# Substitutions in a minibinder against an archaeal thioredoxin

The target is a thioredoxin from Archaea.

Target sequence: MGEIIESKDKEFKSILEKSKDKLVIVDFHHPKCFPCLLQDPVLEEVSKERDVIIAKHNVMENPRVPSVLKITSVPTLIFVKDNKVVRAKRGFTKKEKLEEIIDEIEQGGEE

Starting binder sequence: MSEEERLDRIFDRIAEEFRRGRGSEAEIRRSAEEVADIMEEAPGSLREAIRFLVRSIRADERFLDYLEENGEDPRLDRFFEILMRELKRRFQ

A model of the two together, with the target as the first chain:
Amino acid sequence: MGEIIESKDKEFKSILEKSKDKLVIVDFHHPKCFPCLLQDPVLEEVSKERDVIIAKHNVMENPRVPSVLKITSVPTLIFVKDNKVVRAKRGFTKKEKLEEIIDEIEQGGEE
Amino acid sequence: MSEEERLDRIFDRIAEEFRRGRGSEAEIRRSAEEVADIMEEAPGSLREAIRFLVRSIRADERFLDYLEENGEDPRLDRFFEILMRELKRRFQ
């Protein structure tokens, strides 16, 4: 059973540590970004169907992590497994594509 | 023609024009204002308008495909930026 949590700059390391237990998907967004609003229902549906953690990171309120990770556009999803970023997807991501990426990672897609 | 049909036509036009390498600043602004005009015709709050737009776009598979394939297109960023600004101004 997946979940959606809030990610902040000060807590980001602990968010990444959760990726040792299950896939963490960090959603970099902000409230004035309409494609980010389109992304929200996709993330909600996936969290109900997949055993993943979705960590929502508001880049306007928490700009340090985005700056360090060189996130230059929103929405951007990064996929973290075993404390490593294994995939990044810029721009709005359809449910089918998001599920495909999750499947690839769960099948050992970094190989 | 229903609001959903009018919106679908605008979004499909935007996708088609951008695929062809078109989309001047003026055309982008006009398209965003067209969407905002349609949303303003219906009674409701800003939140209700945004919810309706999200539903309409999610139902438009062509435009949704375009968004996924072209998520880094600055013309799309500009279109949505203007649209959100216009909705906020009109629905205060």

All structures and effects on binding described here are computed by a model rather than measured.

Trial 1. The binder receives L67V and E68S. In helix 4, Leu67 grazes target Leu38 and Phe92, while Glu68 lies against target Lys94 and Lys97 and hydrogen-bonds to the Lys94 backbone. The pair is predicted to improve binding, and the variant becomes the parent sequence. Both new residues pack against Phe92, and Ser68 keeps the hydrogen bond. Shorter side chains may let the helix settle closer to the aromatic ring.

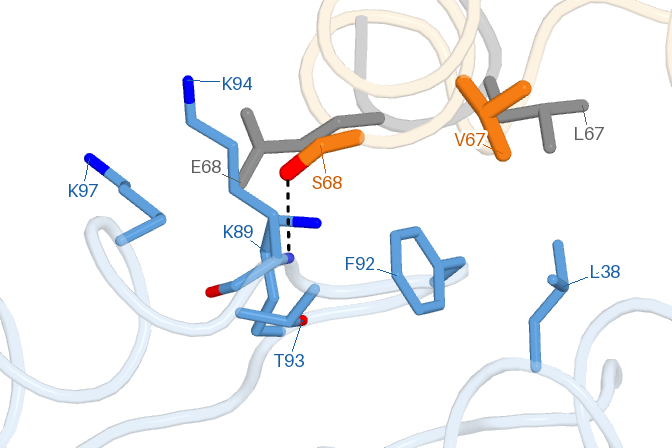
E68S and L67V near target Phe92, Lys94 and Lys97, with old side chains gray, new ones orange and target residues blue. Only one of the repeated predictions is pictured each time, with dashes for its possible hydrogen bonds; the text follows the consensus of the predictions, so the two can differ.

Trial 2. The substitutions are I57E, R58K and V67A. In helix 3, Ile57 contacts target Phe34 and Leu38, and Arg58 rests on target Pro41 and forms a salt bridge with Glu45. Val67 touches target Phe92. The variant comes out far behind in the prediction and is dropped. The model cannot place it reliably. Putting a carboxylate against nonpolar residues is a plausible cause, though the other changes may contribute.

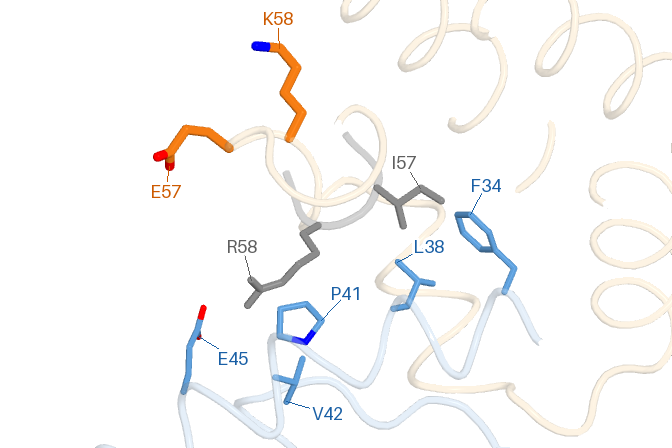
R58K and I57E, overlaid on the parent's pose, near target Phe34, Leu38, Pro41 and Glu45.

Trial 3. R58W replaces the binder's partner for target Pro41 and Glu45, and L64I alters a helix 4 contact with target Phe92. The calculation strongly disfavors the pair, so the parent sequence stays. Trp58 lies against Val42 and Glu45 but cannot form a salt bridge, and Ile64 still meets Phe92. Binder Ile50 loses target Leu37, and Ser68 loses its hydrogen bond. The missing charge pair and shifted packing probably both matter.

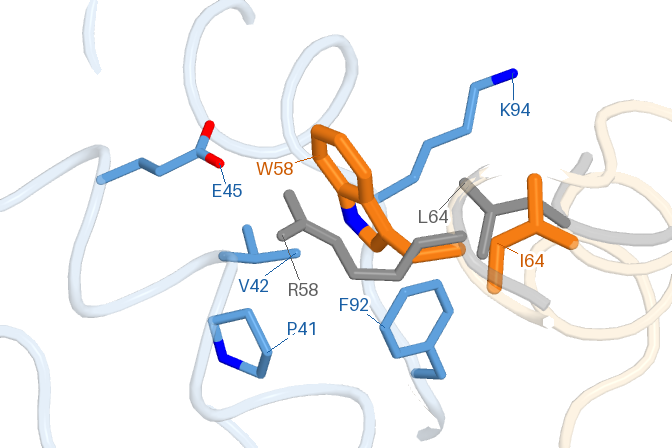
R58W and L64I near target Pro41, Val42, Glu45 and Phe92.

Trial 4. I57F, S68F and E72A are combined. Ile57 packs against target Phe34 and Leu38, Ser68 against Phe92 and Lys94, and the loop residue Glu72 pairs with target Arg90. By the model, this variant is much less likely to bind, and it is set aside. No dependable binding geometry emerges. Two new rings may crowd the interface, while alanine gives up the attraction to Arg90.

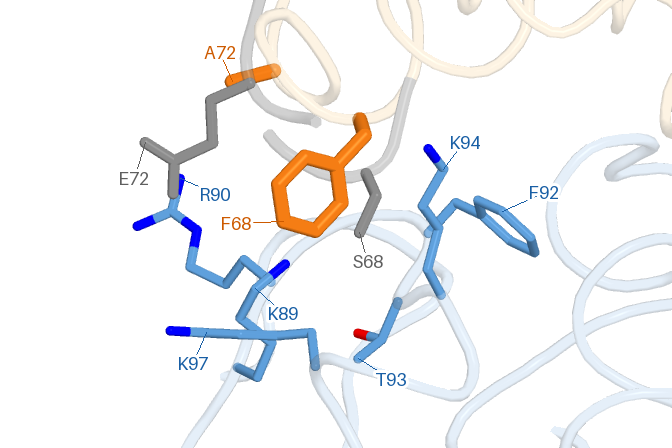
S68F and E72A near target Arg90, Phe92 and Lys94.

Trial 5. The binder takes R58K, G71R and F80I. Arg58 pairs with target Glu45, Gly71 brushes target Gly91, and Phe80 in helix 5 covers target Phe34 and Pro35. The result is far inferior by the score and is not kept. Its position on the target is uncertain. Arg71 could be repelled by target Arg90, and isoleucine lacks the broad face of Phe80, but neither effect is isolated.

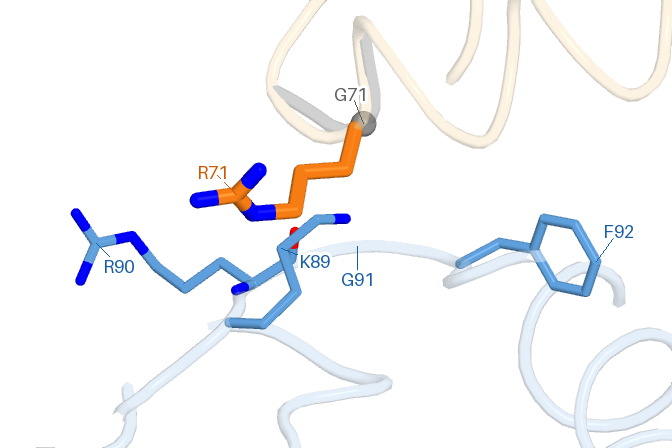
G71R, overlaid on the parent's pose, near target Lys89, Arg90 and Gly91.

Trial 6. This trial makes V54L, S68H, M84V and K88F. Val54 touches target Phe34, Leu38 and Pro41, and Ser68 hydrogen-bonds to the target Lys94 backbone. In helix 5, Met84 touches target Phe34, and Lys88 sits near the like-charged target Lys32. Together they are predicted to impair binding severely, leaving the parent sequence unchanged. The model finds no convincing arrangement, so contacts cannot identify the cause. Histidine may be too bulky at 68.

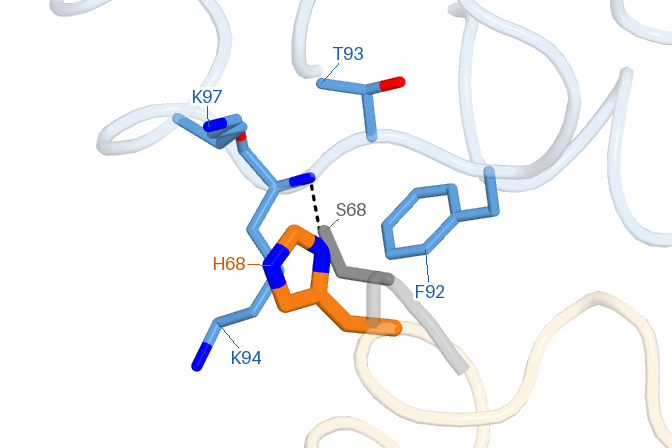
S68H near target Phe92, Lys94 and Lys97.

Trial 7. V54L, I57F, S68K and F80Y go in together. Val54, Ile57 and Phe80 all contact target Phe34, while Ser68 lies against target Phe92 and Lys94. The variant falls far behind in the prediction and is discarded. Its docking is again unresolved. Enlarging three residues around Phe34 may overfill that region, and Lys68 would bring positive charge toward the target's lysines.

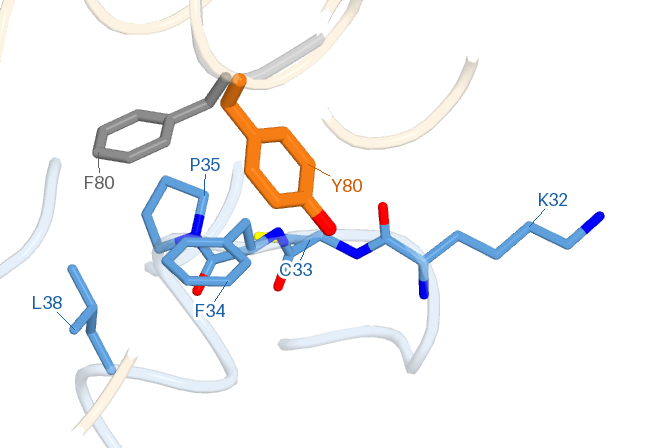
F80Y, overlaid on the parent's pose, near target Cys33, Phe34 and Pro35.

Trial 8. The substitutions are D65M, S68E and E72K. Asp65 and Glu72 form salt bridges with target Lys94 and Arg90, respectively, and Ser68 touches Phe92 and Lys94. The set is heavily disfavored by the calculation and goes no further. Glu68 preserves the serine's contacts and binder Met84 gains target Leu37, but Met65 only skims Lys94, and Lys72 faces the like charge of Arg90. Losing both bridges is the likeliest explanation.

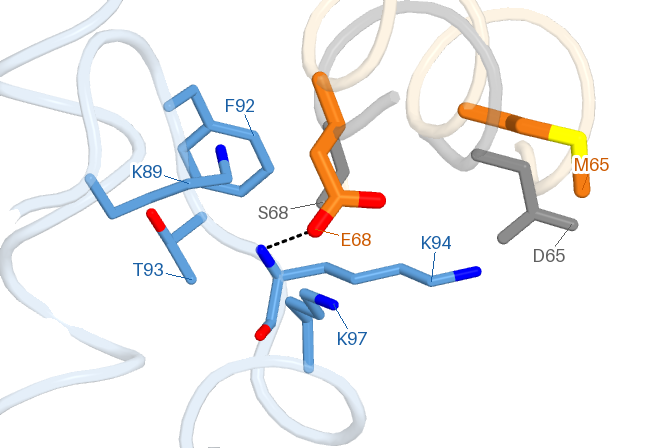
S68E and D65M near target Phe92, Lys94 and Lys97.

Trial 9. I57N, R58Y and E72I replace the binder residues that meet, in turn, target Phe34 and Leu38, Pro41 and Glu45, and Arg90. The model rates binding as much less likely, and the parent sequence stands. No trustworthy complex is obtained. Neither new residue at 58 or 72 can form a salt bridge, and polar asparagine probably suits the hydrophobic site poorly.

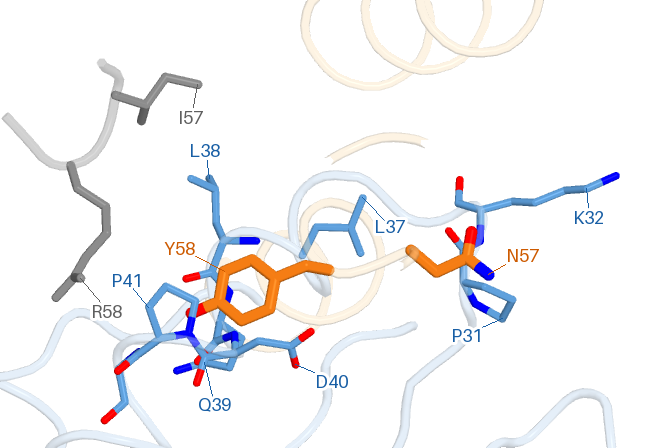
R58Y and I57N, overlaid on the parent's pose, near target Leu38, Pro41 and Val42.

Trial 10. The binder receives I57V, G71P and E72D. Ile57 contacts target Phe34 and Leu38, Gly71 grazes target Gly91, and Glu72 packs and pairs with target Arg90. This variant is superior by the score and becomes the parent sequence. Val57 keeps both contacts, Pro71 lightly touches Arg90 and Gly91, and Asp72 retains the bridge. Binder Leu64 gains target Leu38, although Ser68 loses its hydrogen bond. Valine may allow a closer fit, and proline may stiffen the loop.

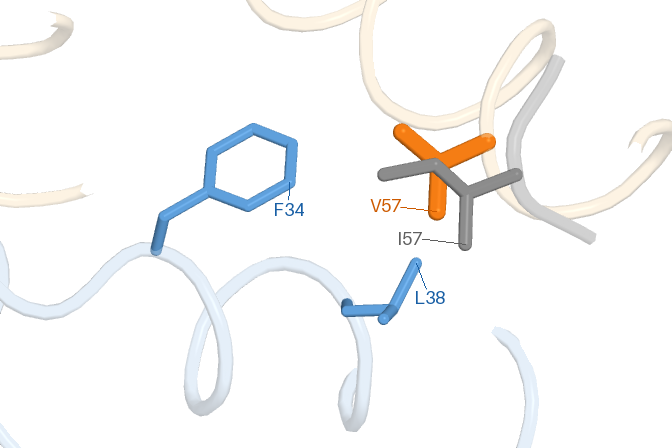
I57V beside target Phe34 and Leu38.

Trial 11. P43A, V54I, S56I and K88E are introduced. Pro43 and Ser56 have no consistent contact with the target. Val54 touches target Phe34, Leu37, Leu38 and Pro41, and Lys88 is close to target Lys32. The variant comes out ahead in the prediction, and all four substitutions carry forward. Glu88 forms a salt bridge with Lys32, which binder Met84 now also touches. Ile54 keeps the valine's partners, while Ala43 and Ile56 make no lasting contact. Turning repulsion into attraction plausibly helps, though it is not tested alone.

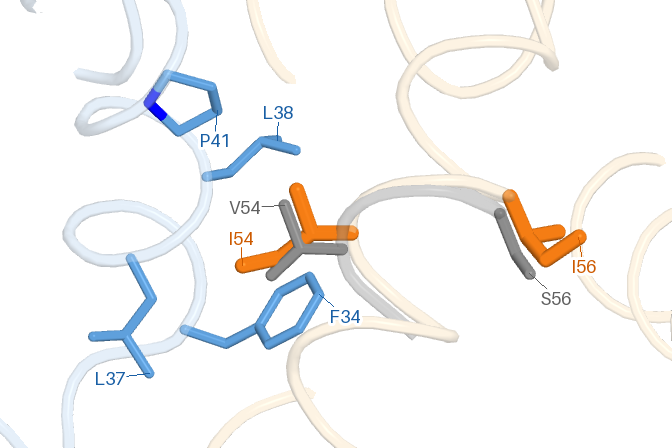
V54I and S56I, with target Phe34, Leu37, Leu38 and Pro41.

Trial 12. This trial combines R58L, D72Y, F80M and E88T. Arg58, Asp72 and Glu88 pair with target Glu45, Arg90 and Lys32, respectively, and Phe80 covers target Phe34 and Pro35. Predicted binding is greatly impaired, so none is kept. Leu58 reaches Leu38, Pro41 and Phe92, and Tyr72 hydrogen-bonds to Arg90, but all three bridges disappear. Met80 misses Pro35, and binder Leu64 and Met84 lose target Leu38 and Lys32, respectively. The new contacts apparently cannot make up for these losses.

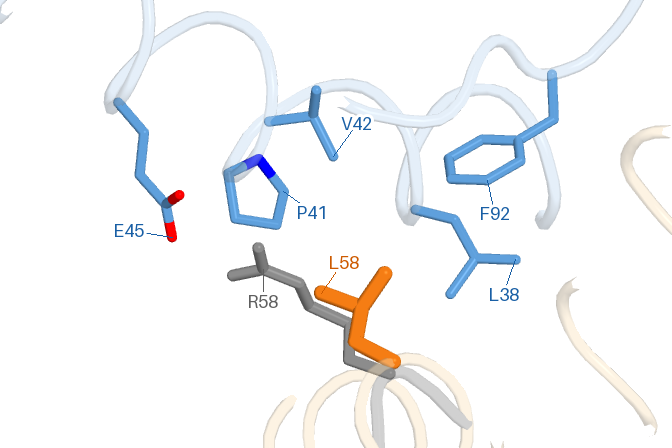
R58L near target Leu38, Pro41, Glu45 and Phe92.

Trial 13. D72E lengthens the binder's partner for target Arg90, and M84F replaces a residue touching target Lys32 and Phe34. The pair is disfavored by the calculation and is dropped. Glu72 keeps the bridge, but Phe84 loses Phe34, and binder Ile54 loses target Leu38. A rigid ring may fit here less well than flexible methionine, although the longer acid could share responsibility.

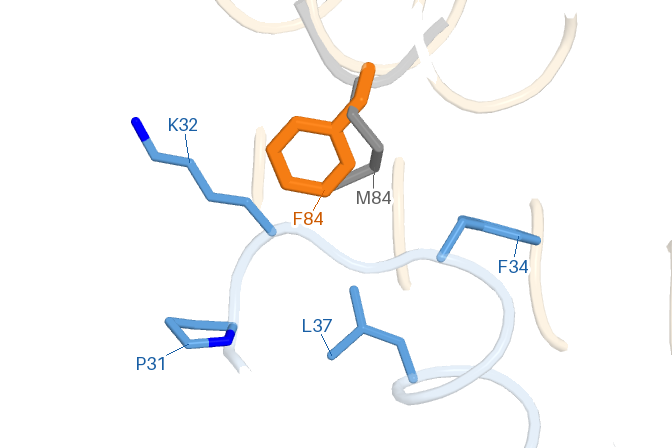
M84F near target Pro31, Lys32 and Phe34.

Trial 14. The substitutions are L64A and D72L. Leu64 spans target Leu38, Phe92 and Lys94, and Asp72 pairs with target Arg90. The variant is less likely to bind, by the model, and the parent sequence is retained. Ala64 has no persistent contact, Leu72 lies against Arg90 without a charge to offer, and binder Pro71 settles onto target Gly91. Lost packing and the lost bridge probably both count.

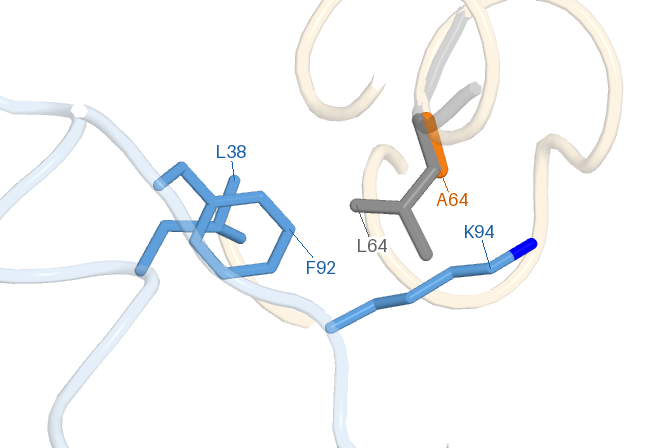
L64A near target Leu38, Phe92 and Lys94.

Trial 15. L53K, E61Y, L64M and F80N are made together. Leu53 and Phe80 contact target Phe34, with Phe80 also on Pro35. Leu64 meets target Leu38, Phe92 and Lys94, while Glu61 has no regular partner. By the score the variant is far inferior, and it is abandoned. The model cannot settle on a placement. Lysine and asparagine likely spoil the nonpolar surroundings of Phe34.

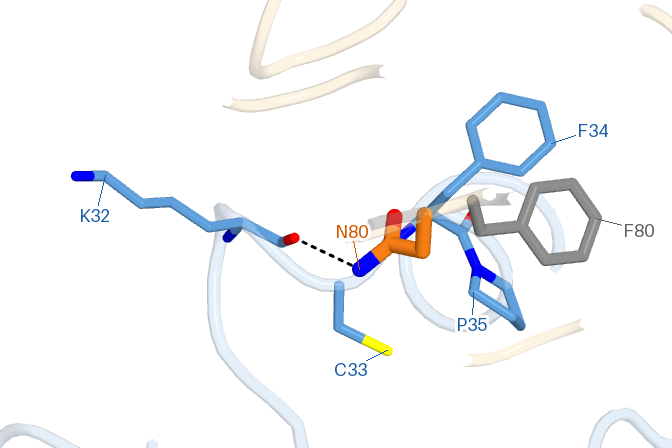
F80N near target Cys33, Phe34 and Pro35.

Trial 16. The binder takes E61Q, L64S, P71G and D72N. Glu61 makes no stable contact, Leu64 packs against target Leu38, Phe92 and Lys94, Pro71 brushes target Arg90 and Gly91, and Asp72 pairs with Arg90. The set comes out behind in the prediction and is not adopted. Ser64 only grazes Phe92, Asn72 trades the bridge for a hydrogen bond, and little changes at 61 or 71. Binder Ser68 gains hydrogen bonds with target Lys89 and Lys94, but Ile54 loses target Pro41 and Glu88 loses its bridge. The added hydrogen bonds seem insufficient to compensate.

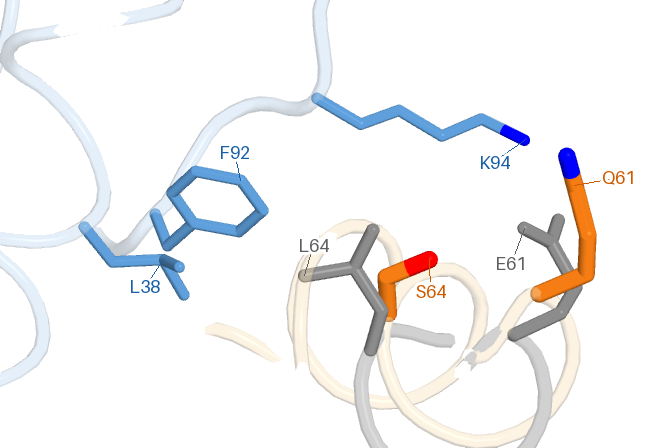
L64S and E61Q, with target Leu38, Phe92 and Lys94.

Trial 17. I54M is paired with E61L. Ile54 touches target Phe34, Leu37, Leu38 and Pro41, whereas Glu61 has no consistent partner. The pair is predicted to impair binding sharply and is discarded. Both Met54 and binder Leu64 lose Leu38, and Leu61 finds no contact. Methionine may fill the site less well than a branched residue, though the contacts hardly explain so large a drop.

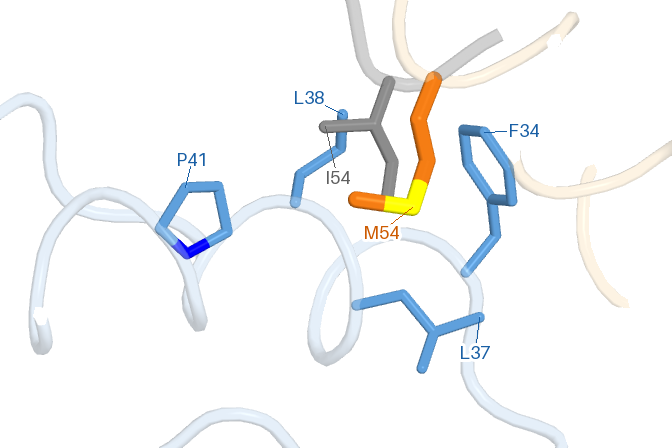
I54M near target Phe34, Leu37, Leu38 and Pro41.

The best design overall comes from trial 11 and carries P43A, V54I, S56I, I57V, L67V, E68S, G71P, E72D and K88E. It is far superior to the starting binder by the score, and its interface is predicted with confidence.

Final binder sequence: MSEEERLDRIFDRIAEEFRRGRGSEAEIRRSAEEVADIMEEAAGSLREAIRFLIRIVRADERFLDYVSENPDDPRLDRFFEILMRELERRFQ

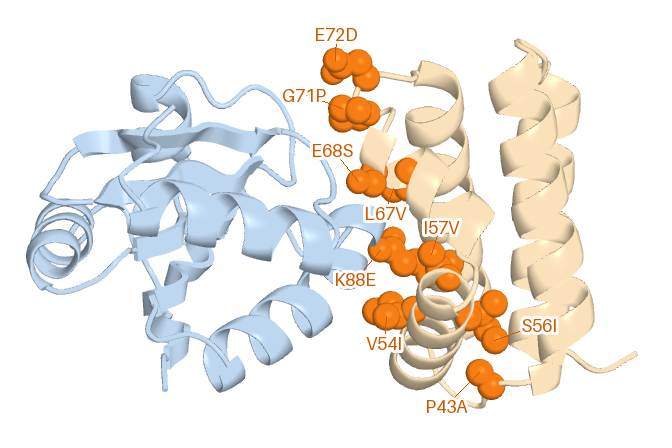
The final complex, with the target pale blue, the binder pale orange and side chains that differ from the start as orange spheres.

For this target, the predictions favor a closely fitted hydrophobic center over target Phe34, Pro35, Leu37, Leu38 and Pro41. The binder supplies it through Ile50, Leu53, Ile54 and Val57, together with aromatic Phe80 and flexible Met84. Valine or isoleucine suits positions 54 and 57. Binder Leu64 links target Leu38 to Phe92 and Lys94, supported by compact Val67 and Ser68.

Around this center, the predictions favor complementary charges: binder Arg58 for target Glu45, and binder Asp65, Asp72 and Glu88 for target Lys94, Arg90 and Lys32, respectively. Every variant that replaces Arg58 or Phe80, or removes the acid at 72, is disfavored. The calculations also argue against polar residues near target Phe34, aromatic rings at binder positions 57 and 68, very small residues at 64, and positive charge facing the target's basic side chains. Because every trial changes several residues, these preferences are inferred from combinations.